# Fitting an antibody to the loops of FlaF

How does an antibody cover exposed aromatic rings and prolines without stranding the charged side chains and backbone groups beside them? Burying nonpolar surface is favorable, but a polar group that loses its water needs a new partner. This is the problem posed by a site of loops and adjoining helices on the flagellar biosynthesis regulator FlaF from Devosia.

The target sequence, which may be one domain of the protein, is: MLLVKAAMGIQRVRDQWPVSFGELRVALTFNRKLWTVFMGSSVRDDNTLPAAVRQNVANLGIFILNETREILLEPTAPAKLDVLININRQLAAGLRGS

The starting antibody Fv is: VH: EVQLVESGGGLVQPGGSLRLSCAASEFTFSDYHMSWVRQAPGKGLEWVSVIGTSGKTYYADSVKGRFTISRDNSKNTLYLQMNSLRAEDTGVYYCARFDFYYLRYWGQGTLVTVSS VL: DIQMTQSPSSLSASVGDRVTITCQASQDIDTSLNWYQQKPGKAPKLLIFDASRLATGVPSRFSASGSGTDFTFTISSLQPEDIATYYCHQSHSRNITFGQGTRLEIK

This is the structural model for those sequences.
Amino acid sequence: MLLVKAAMGIQRVRDQWPVSFGELRVALTFNRKLWTVFMGSSVRDDNTLPAAVRQNVANLGIFILNETREILLEPTAPAKLDVLININRQLAAGLRGS
Amino acid sequence: EVQLVESGGGLVQPGGSLRLSCAASEFTFSDYHMSWVRQAPGKGLEWVSVIGTSGKTYYADSVKGRFTISRDNSKNTLYLQMNSLRAEDTGVYYCARFDFYYLRYWGQGTLVTVSS
Amino acid sequence: DIQMTQSPSSLSASVGDRVTITCQASQDIDTSLNWYQQKPGKAPKLLIFDASRLATGVPSRFSASGSGTDFTFTISSLQPEDIATYYCHQSHSRNITFGQGTRLEIK
């Protein structure tokens, strides 16, 4: 639910004209906060997932945080948002099937 | 380095038509919103139109219904079809790439003169 | 539409002077304002985005500030190569608009 909501917010900014820096920042910040929670929970007692999956979530989280920082420093292509959208949608789909 | 090269400008009579092209190179063209901006002789910059990565288009009120922006991502080319041209459409037409919301790269421009 | 009003429309200054150009929006545009330099016979070049952020490769003598409706662009020590017309540009609304330009000349 929240992963898909975050992806939809980023998709809207990806497709929108015009988009302000503020709108971009809000969409990316919502996703960044969500992933910060997921990364934190990978070391807590909500470990219903295998250790390898929890490590992959942590690694994806680092990638998302780094990519978000770089986009916000100097935005270039709307297409750079696609990897964030895809990661969220793929993880959401995987969690539903598991 | 990013290159944008406009062509297709020229002299045309009022009511006539012209098609501008912009050849793009040294970047992934399909990843960016693209725009036309014009400048009348001795005047300031005026936004004309934008086409998004999804193909959605937006126009300034002054050209809406007369101009059509399009892109061919397989040819890395941006187009502007200008119909029902008026004297006030005279100016240099720039092709420009949006990096999200600001115009990072501009071509050299092509001159359109609408005169009887 | 959002009207962008630049002041002054033209300006003469000496090398080394501090130059200030202002831009006023007819409504609140937060920080969705960008600054461009256009040298004679050339295409415009981006200097500043998001009201105050210096674009890559732009000299540090250029700076800008503001939010809402009032924006300021500054050259801290004018150089001969800064002869140009400067434009502000709002990207807040779908119908983006430019200021009318400020023509800068060296005395």
């Amino acid at each position: 639910m929240l992963l898909v909501k975050a992806a939809m917010g980023i998709q809207r900014v990806r497709d929108q004209w015009p988009v302000s820096f503020g709108e971009l920042r809000v969409a990316l910040t919502f996703n960044r906060k969500l992933w910060t929670v997921f990364m934190g929970s990978s070391v807590r007692d909500d470990n219903t997932l295998p250790a390898a999956v929890r490590q992959n979530v942590a690694n994806l989280g680092i990638f998302i945080l780094n990519e978000t920082r770089e986009i916000l420093l100097e935005p270039t292509a709307p297409a750079k948002l696609d990897v964030l959208i895809n990661i969220n949608r793929q993880l959401a789909a995987g969690l539903r099937g598991s | 380095e990013v290159q944008l090269v406009e062509s297709g400008g020229g002299l045309v009579q009022p009511g006539g038509s012209l098609r501008l092209s912009c050849a793009a190179s040294e970047f992934t063209f399909s990843d960016y919103h693209m725009s036309w901006v014009r400048q009348a002789p001795g005047k300031g910059l005026e936004w004309v139109s934008v086409i998004g990565t999804s193909g959605k288009t937006y126009y300034a009120d002054s050209v809406k219904g007369r101009f059509t922006i399009s892109r061919d991502n397989s040819k890395n080319t941006l187009y502007l079809q200008m119909n029902s041209l008026r004297a006030e459409d005279t100016g240099v037409y720039y092709c420009a790439r949006f990096d999200f919301y600001y115009l990072r790269y501009w071509g050299q421009g092509t001159l359109v003169t609408v005169s009887s | 539409d959002i009207q962008m009003t630049q002041s002054p429309s033209s300006l003469s200054a000496s090398v080394g002077d501090r130059v200030t150009i202002t831009c006023q929006a007819s409504q609140d545009i937060d920080t969705s304002l960008n600054w461009y330099q256009q040298k004679p016979g050339k295409a415009p070049k981006l200097l500043i985005f998001d009201a105050s952020r210096l674009a890559t490769g732009v000299p540090s003598r250029f700076s800008a500030s503001g939010s809402g409706t009032d924006f300021t662009f500054t050259i801290s020590s004018l150089q001969p190569e800064d002869i140009a017309t400067y434009y502000c540009h709002q990207s807040h609304s779908r119908n983006i608009t430019f200021g009318q330009g400020t023509r800068l000349e060296i005395k």

Numbering runs sequentially along each chain and follows no antibody convention. Structures and outcomes alike are computed rather than measured, with each effect drawn from a comparison of predicted interfaces.

## 1. Heavy-chain D31F + Y58N

Heavy-chain Asp31 rests against target Ala79, and heavy-chain Tyr58 against target Trp17. Replacing both gives a large predicted loss relative to the starting design. The mutant cannot be placed reliably on the target, so its contacts are unknown. Removing a ring from beside the tryptophan or crowding the alanine could each be responsible.

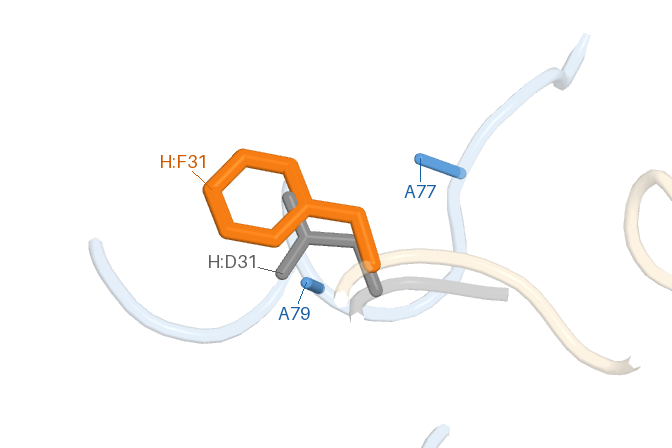
Heavy-chain D31F, with the old side chain gray, the new one orange, and target Ala77 and Ala79 blue. Only one of the repeated predictions is pictured each time, with dashes for its possible hydrogen bonds; a bond that most other predictions lack is treated as absent in the text.

## 2. Heavy-chain Y58H + Y101K

Heavy-chain Tyr58 touches target Trp17, while heavy-chain Tyr101 lies across target Val19, Ser20 and Phe21. The mutant comes out behind the starting design in the prediction. The histidine makes no lasting contact, and the lysine meets target Pro18 and Val19 but misses Phe21. Poorer coverage of the target's aromatic rings is a plausible cause, though the two substitutions cannot be separated.

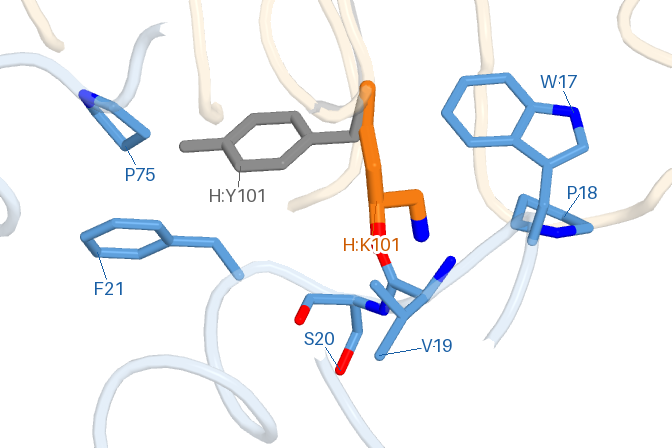
Heavy-chain Y101K near target Pro18, Val19, Ser20 and Phe21.

## 3. Heavy-chain Y102I

Heavy-chain Tyr102 leans on target Pro75 and hydrogen-bonds to its backbone. Isoleucine here brings a predicted loss. It has no consistent contact with the target, and the neighboring heavy-chain Phe100 and Tyr101 lose touch with target Val19. A short, branched side chain probably cannot reach the proline.

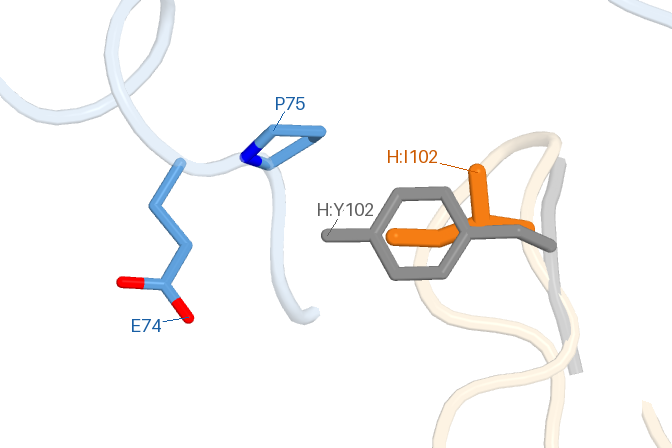
Heavy-chain Y102I beside target Glu74 and Pro75.

## 4. Heavy-chain F100T

Heavy-chain Phe100 nestles among target Val19, Leu24, Leu81 and the stretch from Pro75 to Pro78, and shares a backbone hydrogen bond with target Thr76. The threonine mutant falls behind in the prediction. No dependable binding arrangement emerges for it. Threonine is likely too small and polar to fill the hydrophobic hollow that the ring occupies.

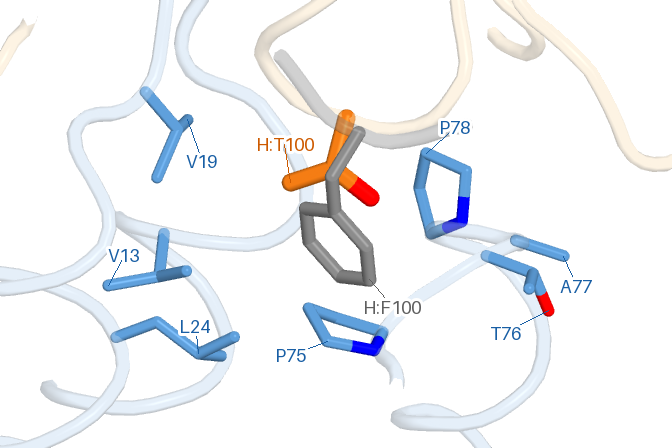
Heavy-chain F100T among target residues including Val19, Leu24, Pro75 and Pro78.

## 5. Light-chain S91V

Light-chain Ser91 only grazes target Pro18. Valine yields a predicted gain, and this mutant becomes the best design so far. The new side chain also just brushes the proline, but elsewhere light-chain Asp50 gains a salt bridge to target Arg25. Valine's own target contacts do not explain the gain; it may help settle the surrounding antibody loops.

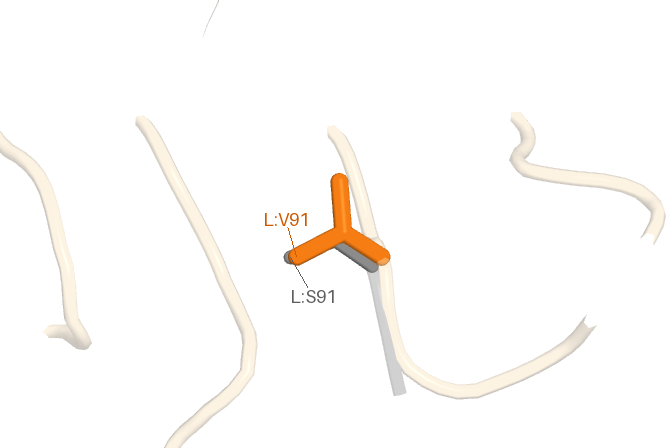
Light-chain S91V, with no target residue close enough to be drawn.

## 6. Heavy-chain F98Y + Y102L

With light-chain S91V carried forward, heavy-chain Phe98 contacts target Trp17, and heavy-chain Tyr102 hydrogen-bonds to the backbone of target Pro75. Changing both puts the mutant far behind in the prediction.

The new tyrosine still meets the tryptophan, but the leucine finds no stable partner. Backbone hydrogen bonds also vanish between light-chain Thr56 and target Glu74, and between light-chain Arg94 and target Trp17. Leucine may fall short as isoleucine does, although the added tyrosine hydroxyl could contribute too.

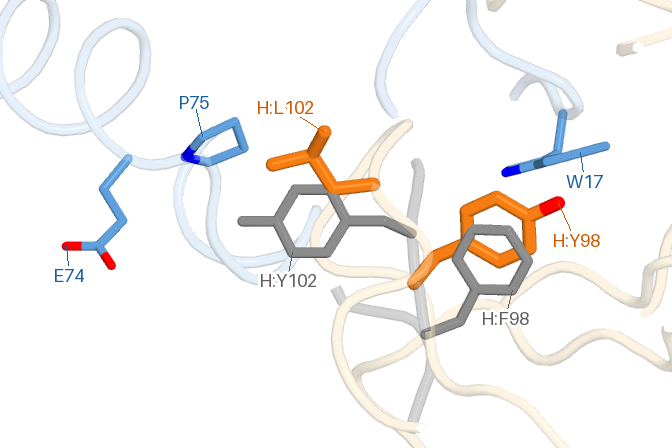
Heavy-chain F98Y + Y102L with target Trp17, Glu74 and Pro75.

## 7. Light-chain I96G

Light-chain Ile96 sits against target Trp17, and glycine removes its side chain altogether. The result is a predicted loss. That packing disappears, along with the salt bridge to target Arg25 and the backbone hydrogen bond from light-chain Arg94 to the tryptophan. Glycine probably leaves a cavity and loosens the loop.

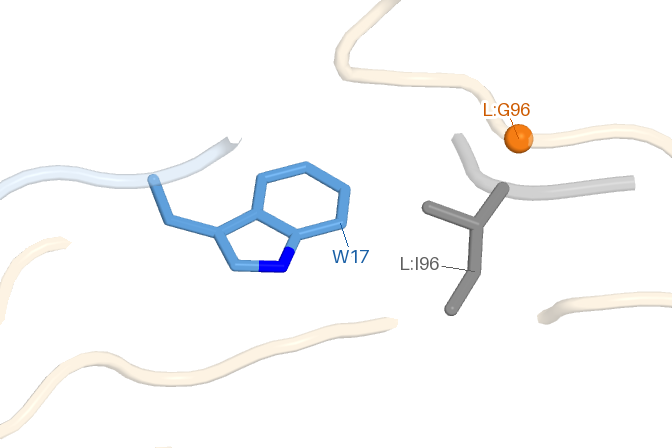
Light-chain I96G next to target Trp17.

## 8. Heavy-chain Y102M

Methionine replaces heavy-chain Tyr102, which hydrogen-bonds to the backbone of target Pro75. The mutant comes out level with the best design so far in the prediction and is not kept. Methionine lacks the hydrogen bond but does lie against the proline, and heavy-chain Phe100 gains contact with target Thr76. Reaching the proline, which neither isoleucine nor leucine does steadily, seems to matter more than the hydrogen bond itself.

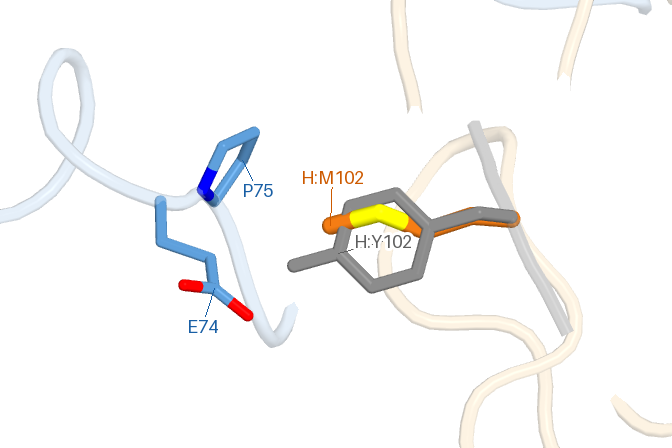
Heavy-chain Y102M beside target Glu74 and Pro75.

## 9. Heavy-chain R104L + light-chain R53H

Heavy-chain Arg104 forms a salt bridge with target Glu74. Light-chain Arg53 touches target Phe21 and Leu73 and hydrogen-bonds to the backbone of target Leu72 and Leu73. A large predicted loss follows their replacement, and the mutant's position on the target is uncertain. Arginine's reach and hydrogen-bond donors plausibly suit this helix end and its neighboring acid, but either substitution could account for the loss.

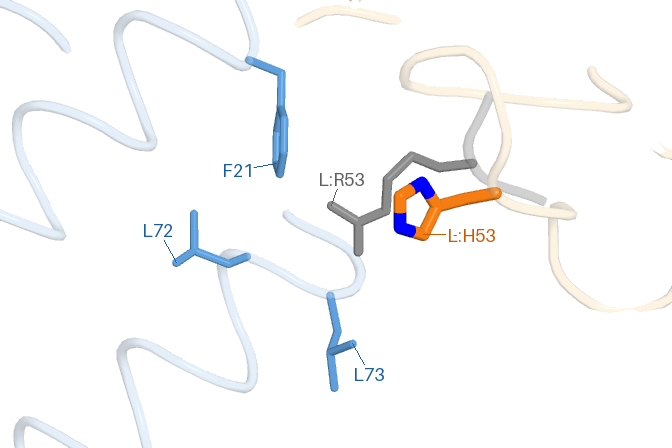
Light-chain R53H near target Phe21, Leu72 and Leu73.

## 10. Heavy-chain H33Y + light-chain H92K

Heavy-chain His33 contacts target Pro78, while light-chain His92 scarcely reaches target Pro18. This pair comes out ahead in the prediction, and both substitutions are carried forward.

The tyrosine spans target Trp17 and Pro78, whereas the lysine stays at the margin. Light-chain Phe49 gains contact with target Pro75, and light-chain Ile96 takes over from light-chain Arg94 against target Pro18. A larger ring bridging the target's loops is an appealing explanation, but neither substitution is tested alone.

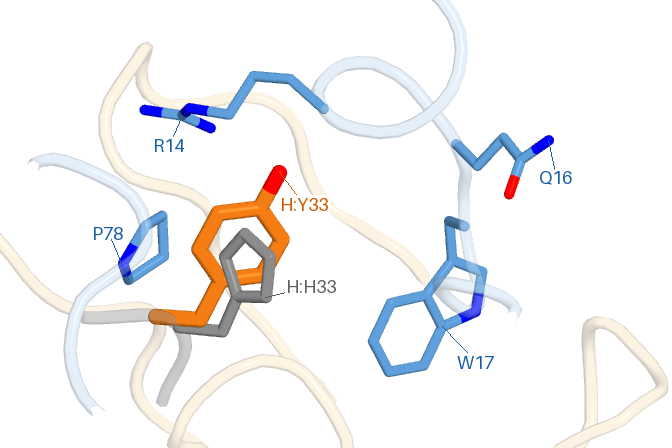
Heavy-chain H33Y with target Arg14, Gln16, Trp17 and Pro78.

## 11. Light-chain A55L + I96L

Light-chain Ala55 lies just within reach of target Glu74, and light-chain Ile96 now touches target Trp17 and Pro18. Leucine at both positions gives a predicted loss. Light-chain Leu55 presses against the glutamate, while light-chain Leu96 keeps the tryptophan but loses the proline, and nearby contacts rearrange. Isoleucine's branching may fit this spot better, though this pair alone cannot establish that.

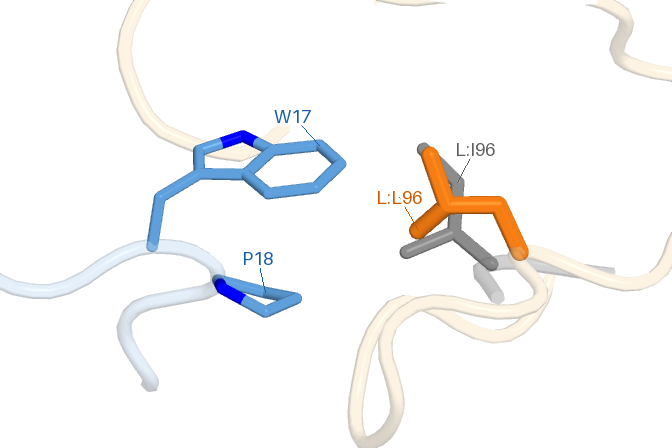
Light-chain I96L beside target Trp17 and Pro18.

## 12. Heavy-chain Y101I

Heavy-chain Tyr101 covers target Val19, Ser20 and Phe21. With isoleucine, the mutant moves ahead in the prediction and becomes the best design so far. The new residue keeps target Val19 and Phe21 and trades Ser20 for Pro75, while heavy-chain Tyr33 gains a hydrogen bond to target Arg14. A compact hydrophobic side chain probably fits between these nonpolar residues better than tyrosine or the charged lysine tried earlier.

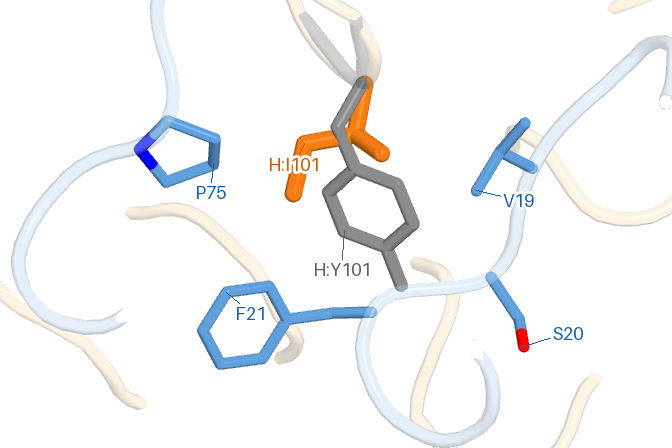
Heavy-chain Y101I among target Val19, Ser20, Phe21 and Pro75.

## 13. Light-chain A55L

Light-chain Ala55, in glancing contact with target Glu74, is now replaced on its own. The prediction is essentially unchanged, and alanine stays. Leucine meets the glutamate, but that residue's salt bridge with heavy-chain Arg104 is lost, so the effects may cancel. This points toward light-chain I96L as the cause of the loss in mutant 11, although the background differs.

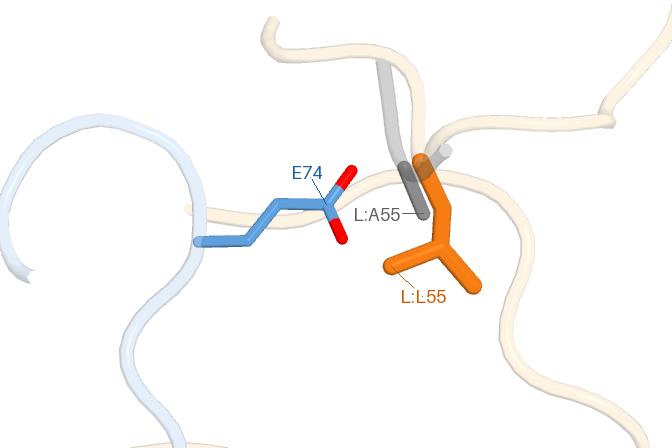
Light-chain A55L next to target Glu74.

## 14. Light-chain R94K

Light-chain Arg94 lies against target Trp17 and hydrogen-bonds to it through the antibody backbone. Lysine produces neither a predicted gain nor a loss, and is not adopted. Both interactions persist, although light-chain Arg53 slips off target Phe21. The tolerance probably reflects the similarity of the side chains and the backbone origin of the hydrogen bond.

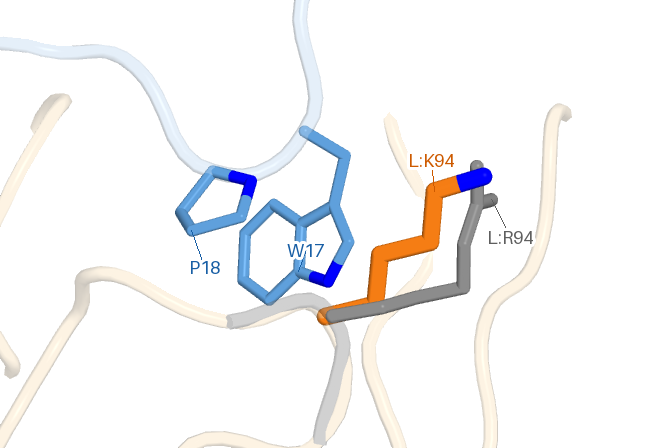
Light-chain R94K near target Trp17 and Pro18.

## 15. Light-chain F49D + I96S

Light-chain Phe49, a framework residue, rests on target Glu74 and Pro75, and light-chain Ile96 on target Trp17 and Pro18. The mutant comes out far behind in the prediction, with no trustworthy placement on the target. Both substitutions remove nonpolar surface, and the aspartate would put a negative charge near the glutamate. Either effect, or both, could explain the loss.

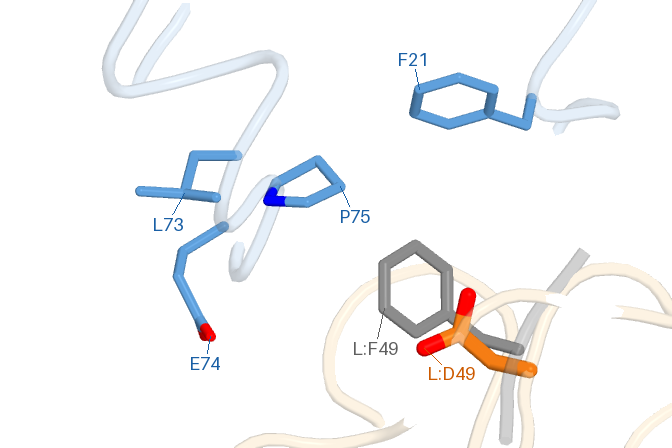
Light-chain F49D with target Phe21, Leu73, Glu74 and Pro75.

## 16. Heavy-chain T53D

Heavy-chain Thr53 hydrogen-bonds to target Arg14. The aspartate mutant roughly ties with the best design so far in the prediction, so threonine remains. Aspartate forms a salt bridge with the arginine but also sits near target Asp82, and heavy-chain Tyr33 loses its hydrogen bond to the arginine. Repulsion and the lost bond may offset the new attraction.

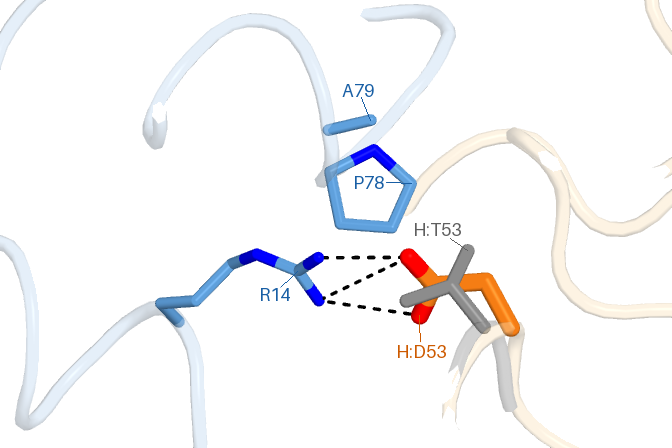
Heavy-chain T53D near target Arg14, Pro78 and Ala79.

## 17. Heavy-chain T53Y + light-chain R94V

Heavy-chain Thr53 hydrogen-bonds to target Arg14, and light-chain Arg94 engages target Trp17. Together these substitutions give a predicted loss and are set aside.

Both new residues keep those interactions, and the tyrosine adds packing against the arginine. Elsewhere, heavy-chain Tyr32 leaves target Thr76, and hydrogen bonds break between heavy-chain Tyr33 and target Arg14 and between light-chain Arg53 and target Leu72. The cost may lie in a shifted overall fit, which cannot be assigned to either substitution.

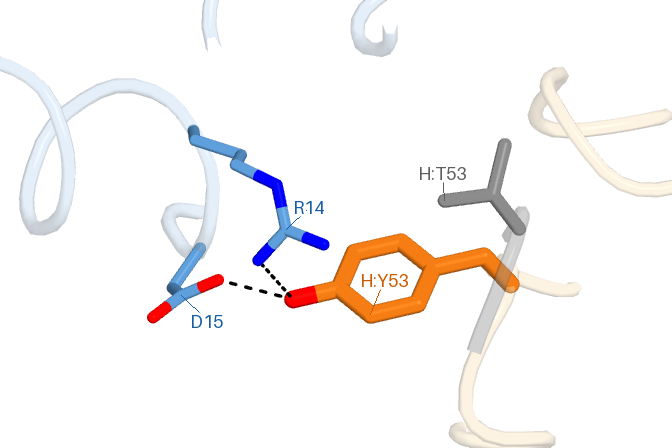
Heavy-chain T53Y beside target Arg14 and Asp15.

## What FlaF asks of a binder

The best design overall is mutant 12, which carries heavy-chain H33Y + Y101I and light-chain S91V + H92K. It comes out far ahead of the starting design in the prediction, and its interface is modelled with confidence.

Its sequence is: VH: EVQLVESGGGLVQPGGSLRLSCAASEFTFSDYYMSWVRQAPGKGLEWVSVIGTSGKTYYADSVKGRFTISRDNSKNTLYLQMNSLRAEDTGVYYCARFDFIYLRYWGQGTLVTVSS VL: DIQMTQSPSSLSASVGDRVTITCQASQDIDTSLNWYQQKPGKAPKLLIFDASRLATGVPSRFSASGSGTDFTFTISSLQPEDIATYYCHQVKSRNITFGQGTRLEIK

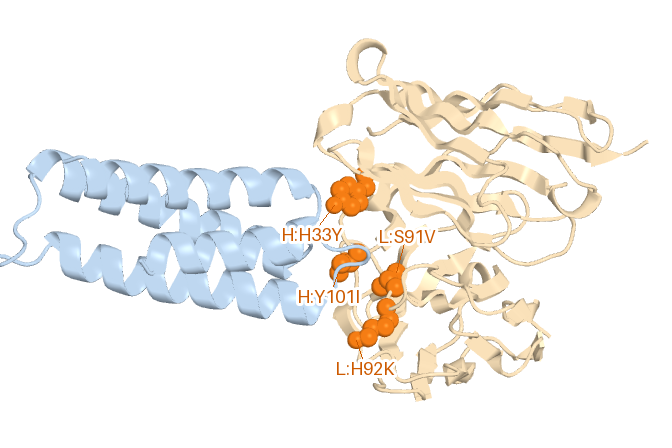
The whole final complex, with the target pale blue, the binder pale orange, and side chains that differ from the start as orange spheres.

The predictions favor a closely fitted hydrophobic center. Heavy-chain position 100 suits an aromatic ring reaching target Val19, Leu24 and Leu81. Heavy-chain 101 suits a compact aliphatic side chain, and 102 needs one that reaches target Pro75, such as tyrosine or methionine. Target Trp17 is enclosed by residues including heavy-chain Tyr33, Tyr58 and Phe98 and light-chain Ile96. Valine is favored over serine at light-chain 91, apparently indirectly.

At the rim, the favored design gives polar groups partners. Heavy-chain Tyr33 and Thr53 meet target Arg14, heavy-chain Arg104 and light-chain Thr56 meet target Glu74, light-chain Asp50 pairs with target Arg25, and light-chain Arg53 bonds to the backbone of target Leu72. Aspartate at heavy-chain 53, leucine at light-chain 55 and lysine at light-chain 94 are each tolerated without predicted benefit.

The predictions argue against shrinking heavy-chain Phe100 or light-chain Ile96, and against branched aliphatic residues at heavy-chain 102. On the less certain evidence of paired substitutions, they also discourage removing the tyrosine at heavy-chain 58, replacing heavy-chain Arg104 and light-chain Arg53 together, and placing an acid beside target Glu74.